# A helical minibinder for a DNA polymerase beta domain

A phenylalanine on a helix marks this binding site, in the DNA polymerase beta domain protein region from Natranaerobiales. Nonpolar and charged side chains surround its ring. All structures and binding effects described here are computed predictions, with no measurement behind them.

Target sequence: MEVKKICEILSDYFSKEEKVACVYLFGSTVNDDVKKNNDIDVAILFEENCSSFNRFDKRLEYASKLEDIFQKEVDVVNLESCDLYFIRQVMLNNILVLEKNRDRRVSFEVKQRKLFFDMKHLYDRYYDQMLKRLERGEEDG

Starting binder: MNEEAIEILVMAMRGLDRIMMKIGREVKKSGKPELIEAVFKFYEKQRAILYFLIFKLDMEANQ

Co-folded model of the target and the binder:
């Protein structure tokens, strides 16, 4: 299935979800390997008023329903709950599939950039190892 | 070394997320929705502990 078709299906699915601020496609499916049997990796930025429990419950629902639609494994992550290195990986190589709340997205990305640079000094050695893994694609889910 | 400890904790946090998602989806199929809240509470507690340890190591490296 072509990446463009995957994005259309995801955008249509999430357009009715009131607590979803934006949706990103990431991982190996974003790369030029569209003909491989790769899992579909979806990152969600929820609205701030979506409780942590509801985010978790919705992740379970989305993964199951999207797997039925795509007939392959779909990984759905709550982007705000991920570690800083994972968030950075997603932000560096993604397709913005749907943006329902631009102010929420921009605020999130500004905050995450600040946090990343504040911590970069601590993780210089670790960060280099993570970048090598990400460049090879071996760490994407 | 703090860098090696942080890597281990990040890997543990990602592994926790993977297994808790599998458990949560199976519990959701069981038709006992009250158990989803219990799965979530356990998951959030473990994730908070791991995140706190990563944060603590970061603070020590800065000071």

The binder has 63 residues and two helices. Its second helix sets Val39, Phe40 and Tyr43 against that ring, the target's Phe56, while its first runs from target Leu122 past Asp83 to Leu60. Each mutant is built from and compared with the working design, the best so far. Mutated positions always belong to the binder.

## Around Phe56 and Leu60 of the target

The first mutant has lysine in place of Arg14 and lysine in place of Ile36, and is predicted to be very harmful. On the first helix, Arg14 forms a salt bridge with target Asp83 and rests on Phe86, whereas Lys14 finds no lasting partner. On the second, Lys36 keeps the isoleucine's contacts with target Phe53 and Leu60 and adds a salt bridge to Asp57. The binder also shifts. Losing the arginine may be the main cost, but the mutations cannot be separated.

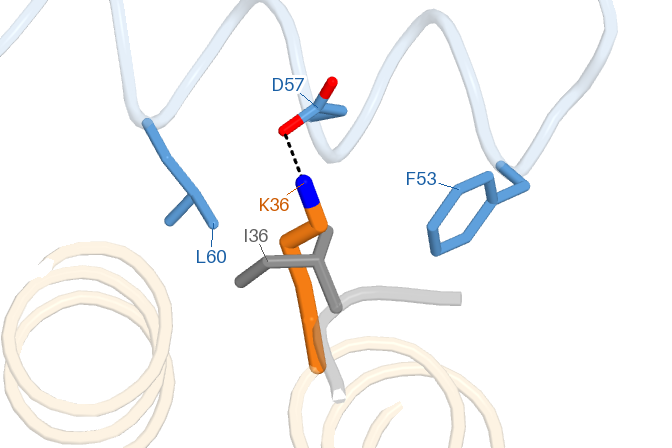
Lysine in place of Ile36 beside target Phe53, Asp57 and Leu60, with the old side chain gray, the new one orange and target residues blue. Here and below, any dashes link polar atoms that lie close in one sampled model; the description keeps to bonds found in a majority of the models.

Leucine in place of Ile36, on its own, is predicted to be harmless, though no improvement. Leu36 still touches target Phe53 but no longer Leu60, and binder Val39 loses Phe56, while binder Asp58 gains a hydrogen bond to Tyr85. The patch apparently tolerates a differently branched nonpolar side chain. The working design keeps isoleucine.

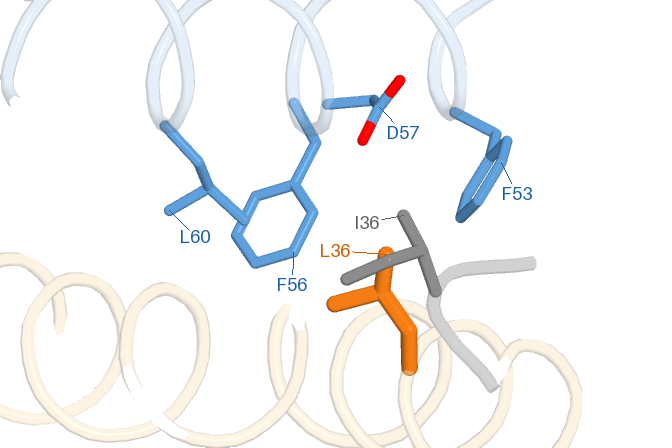
Leucine in place of Ile36, with target Phe53, Phe56, Asp57 and Leu60.

Tryptophan in place of Met20, together with leucine in place of Gly24, is predicted to be severely harmful. Both original residues lie on the first helix, Met20 grazing target Phe56 and Gly24 grazing Leu60. With the larger side chains, no reliable bound arrangement emerges. Crowding is a likely cause, since a light contact need not mean there is room to fill.

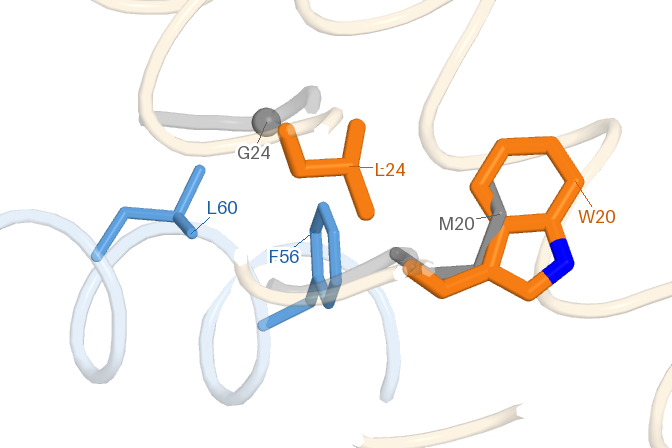
Tryptophan in place of Met20 and leucine in place of Gly24, overlaid on the earlier pose with target Phe56 and Leu60.

The next mutant carries alanine in place of Met20 and glutamine in place of Arg25, a pair predicted to be helpful. Ala20 only brushes target Phe56, as methionine did. Gln25 retains the arginine's contact with Leu60 and hydrogen bond to Ser64, gives up Ala63, and trades the salt bridge with Glu67 for a hydrogen bond.

The binder settles differently: its Lys22 pairs with target Glu73, its Tyr51 and Ile54 reach Asp83, and Arg14 loses its bridge to Asp83. Smaller side chains may let the helices seat better, though neither mutation can be credited alone. Both enter the working design.

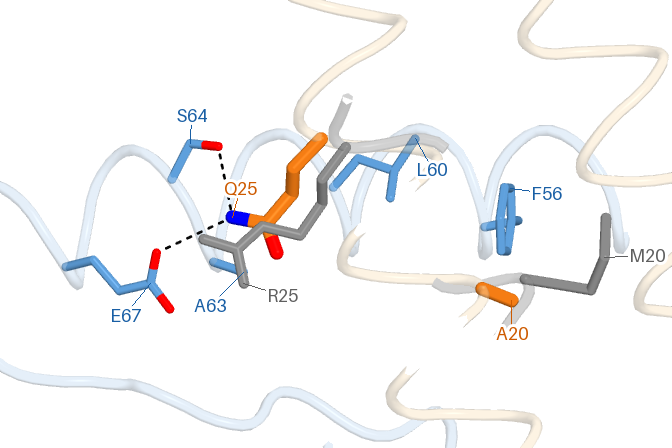
Glutamine in place of Arg25 and alanine in place of Met20, with target Phe56, Leu60, Ala63, Ser64 and Glu67.

## Along the binder's first helix

Methionine in place of Glu7 is predicted to be harmless. Although Glu7 reached target Tyr126 and Arg133 in the starting design, neither side chain holds a steady contact in the current arrangement. There seems little to lose or gain, and glutamate stays.

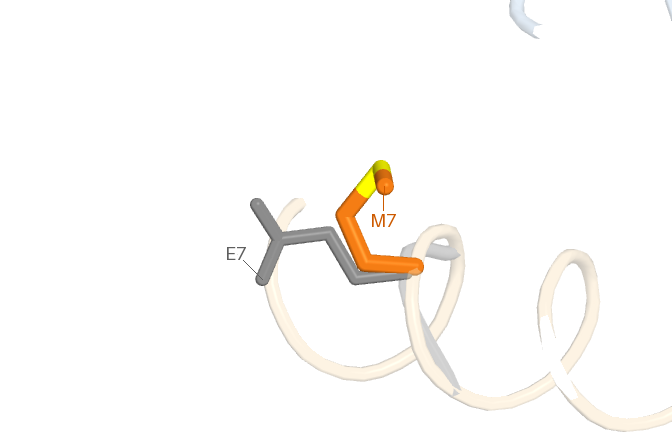
Methionine in place of Glu7, with the old binder overlaid on the new pose and no target residue near enough to draw.

With valine in place of Gly24, the prediction is strongly harmful. Glycine lies just within reach of target Leu60, and the valine mutant has no dependable bound pose. This isolates position 24 and suggests that the leucine tried earlier could have been damaging by itself. Glycine, lacking a side chain, probably allows a close approach that branched residues block.

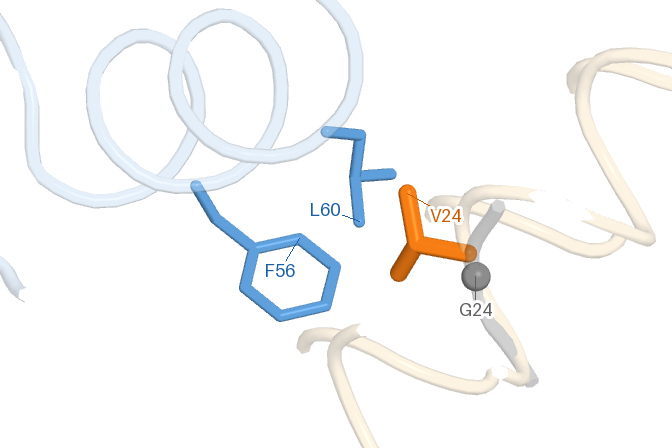
Valine in place of Gly24, overlaid on the earlier pose with target Phe56 and Leu60.

Glycine in place of Ala20 and glutamate in place of Gln25 are together predicted to be very harmful. Ala20 skims target Phe56, and Gln25 touches Leu60 while hydrogen bonding to Ser64 and Glu67; the mutant cannot be placed with confidence. Glutamate would bring a negative charge up to Glu67, and glycine tends to destabilize a helix. Either or both could be responsible.

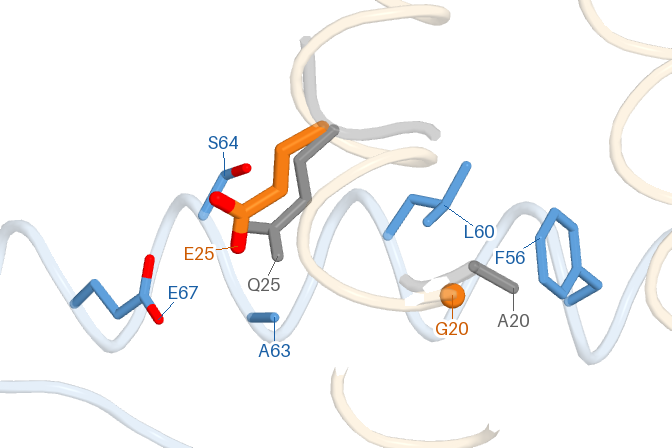
Glutamate in place of Gln25 and glycine in place of Ala20, overlaid on the earlier pose with target Phe56, Leu60, Ala63, Ser64 and Glu67.

## Along the binder's second helix

Threonine in place of Asp58 is predicted to be helpful. Aspartate hydrogen bonds to target Tyr85 and lies against it and Met119. Threonine preserves the hydrogen bond and packs against Met119 and Leu122. An uncharged residue with both a hydroxyl and a methyl group plausibly suits this largely nonpolar spot better.

The pose also adjusts, so that binder Glu3 pairs with target Arg125 and binder Glu7 regains Tyr126 and Arg133. Thr58 joins the working design.

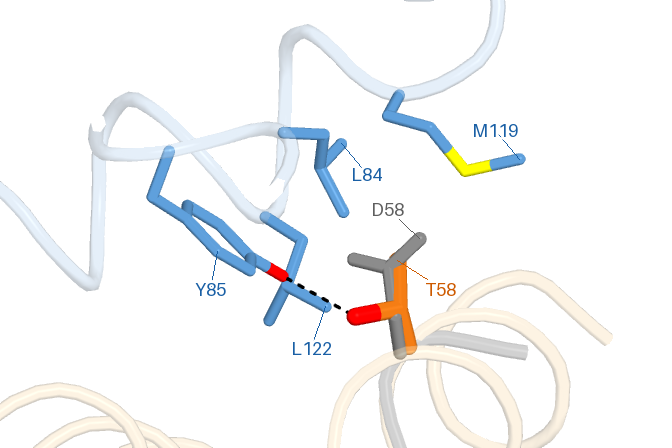
Threonine in place of Asp58, with the old binder overlaid on the new pose beside target Leu84, Tyr85, Met119 and Leu122.

A charge reversal, aspartate in place of Lys41, is predicted to be harmless. Neither residue makes lasting contact with the target, which probably explains the tolerance. Binder Arg14 recovers its bridge to target Asp83 without a clear overall benefit, and lysine is retained.

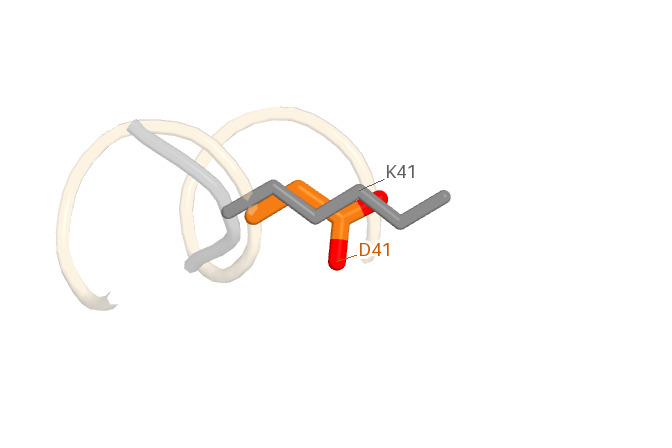
Aspartate in place of Lys41, with no target residue near enough to draw.

Glutamine in place of Glu37 is also predicted to be harmless. Both lie against target Phe53, so that contact appears not to need a charge. Elsewhere, binder Arg14 gains bridges to target Asp83 and Glu138, while binder Glu7 and Ile54 lose Tyr126 and Asp83, respectively. The exchange brings no clear advantage and is not adopted.

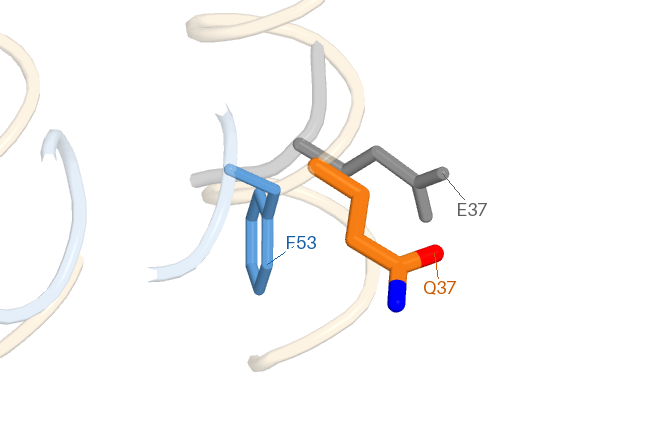
Glutamine in place of Glu37, beside target Phe53.

For histidine in place of Tyr51, the predicted effect is harmless. Tyrosine covers Cys82 and Asp83 in a target loop, and the smaller ring keeps only Asp83. The bridge from binder Glu7 to target Arg133 and the hydrogen bond from binder Asn62 to target His121 also disappear, apparently at little cost. Tyrosine remains.

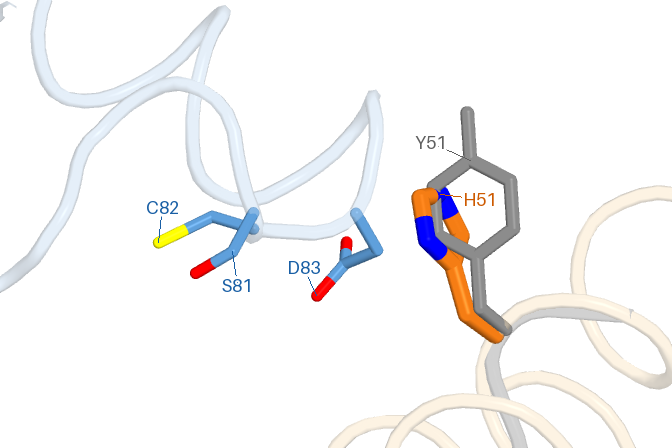
Histidine in place of Tyr51, with target Ser81, Cys82 and Asp83.

## The target helix bearing Leu122 and Arg133

Methionine in place of Glu7, now in the design containing Thr58, is again predicted to be harmless. This time glutamate has contacts to lose: packing on target Tyr126 and a salt bridge with Arg133. Methionine instead lies against Met130 and Arg133, and binder Asn62 loses its hydrogen bond to His121. Nonpolar packing may compensate for the lost charge pair. The working design keeps Glu7.

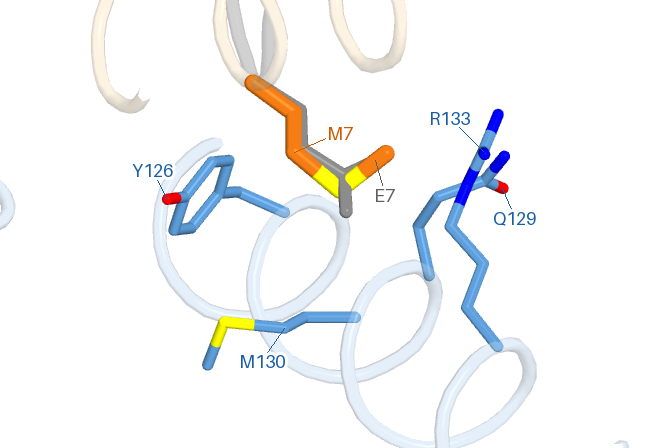
Methionine in place of Glu7, with target Tyr126, Gln129, Met130 and Arg133.

Glycine in place of Ala61, at the tip of the second helix, is predicted to be harmless. The alanine's contact with target Leu122 gives way to a backbone hydrogen bond with Arg125. One modest interaction seems to replace another, and alanine stays.

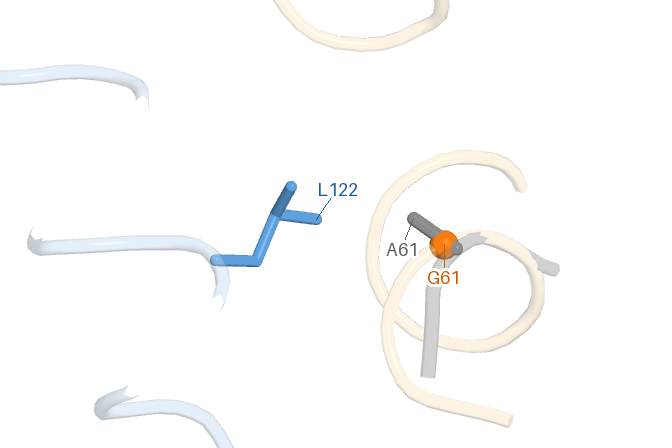
Glycine in place of Ala61, beside target Leu122.

Combining methionine in place of Glu3 with leucine in place of Ala61 is predicted to be harmful. Both original residues touch target Leu122, and Glu3, early in the first helix, also packs and pairs with Arg125. Both replacements contact Tyr123 instead. Binder Ile6, Glu7 and Met13 lose Tyr85, Tyr126 and Cys82, respectively, despite new packing on target Phe56. The lost charge pair or the added bulk may unsettle this end of the interface; the pair does not reveal which.

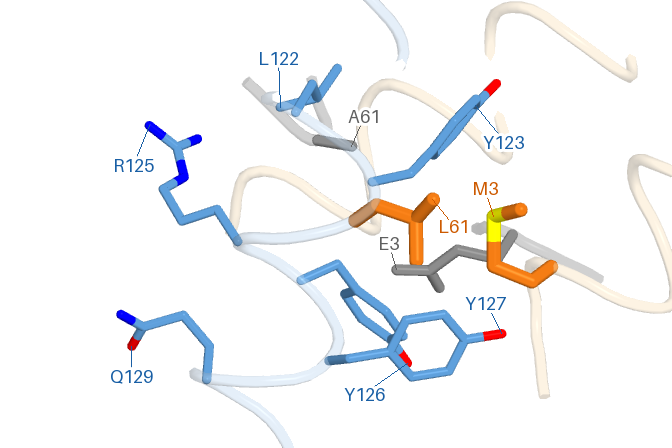
Methionine in place of Glu3 and leucine in place of Ala61, with target Leu122, Tyr123, Arg125, Tyr126, Tyr127 and Gln129.

## Near Tyr85 and Phe86 of the target

Aspartate in place of Arg14 is predicted to be severely harmful. In the working design, arginine bridges to target Asp75 and lies against Phe86. Aspartate holds no steady contact, the binder shifts, and its Glu3 and Glu7 lose their salt bridges. A short, negative side chain is a poor match for this acidic area. Lysine also failed to make contact here, which suggests that arginine's reach and flat guanidinium group matter along with its charge.

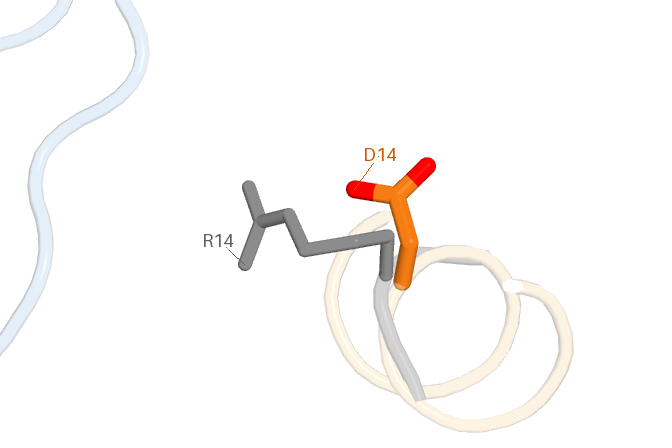
Aspartate in place of Arg14, with the old binder overlaid on the new pose and no target residue near enough to draw.

With arginine in place of Ile6, the predicted outcome is very harmful. Both residues pack against target Tyr85, so that contact alone does not explain the result. Binder Arg18 gains a bridge to target Asp41, but binder Glu3 loses its bridge to Arg125, and Glu7 loses Tyr126 and Arg133. A long, charged side chain may disturb the seating that compact isoleucine allows.

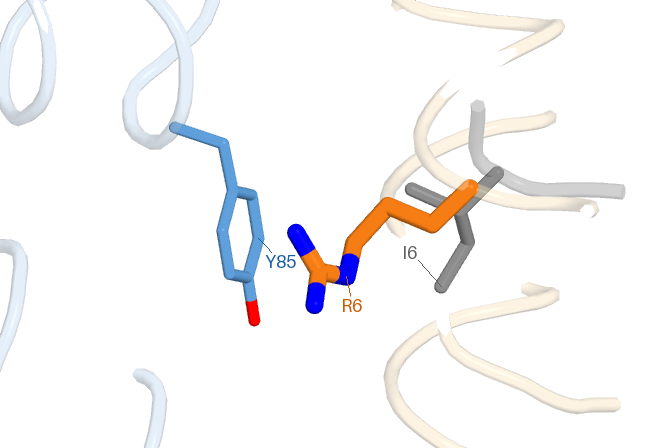
Arginine in place of Ile6, with the old binder overlaid on the new pose beside target Tyr85.

## What the target asks of a binder

The best design has alanine in place of Met20, glutamine in place of Arg25 and threonine in place of Asp58. It is predicted to bind better than the start, and its interface is modelled with confidence.

Final binder: MNEEAIEILVMAMRGLDRIAMKIGQEVKKSGKPELIEAVFKFYEKQRAILYFLIFKLTMEANQ

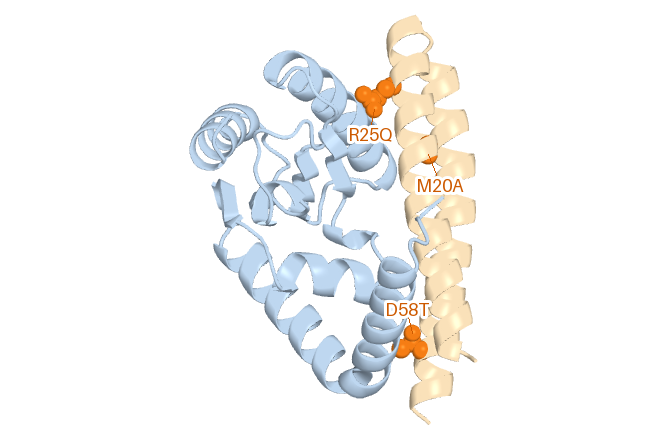
The whole final complex, with the target pale blue, the binder pale orange and side chains that differ from the start as orange spheres.

The predictions favor nonpolar cover for target Phe53, Phe56 and Leu60. Binder Met21, Ile36, Val39, Phe40 and Tyr43 supply it, although among these only position 36 was varied. Nearby, they favor glycine at 24, and alanine at 20 paired with a neutral hydrogen-bonding glutamine at 25.

Further along, they favor arginine at 14 between the target's acidic residues and Phe86, nonpolar isoleucine at 6 against Tyr85, and threonine at 58 to hydrogen bond with Tyr85 while touching Met119 and Leu122. Binder positions 7, 37, 41 and 51 tolerate the substitutions tried, and 61 accepts alanine or glycine.

The predictions argue against bulk at 24, aspartate at 14 and arginine at 6. They also discourage glycine at 20 combined with glutamate at 25, and larger nonpolar residues at 3 and 61 together.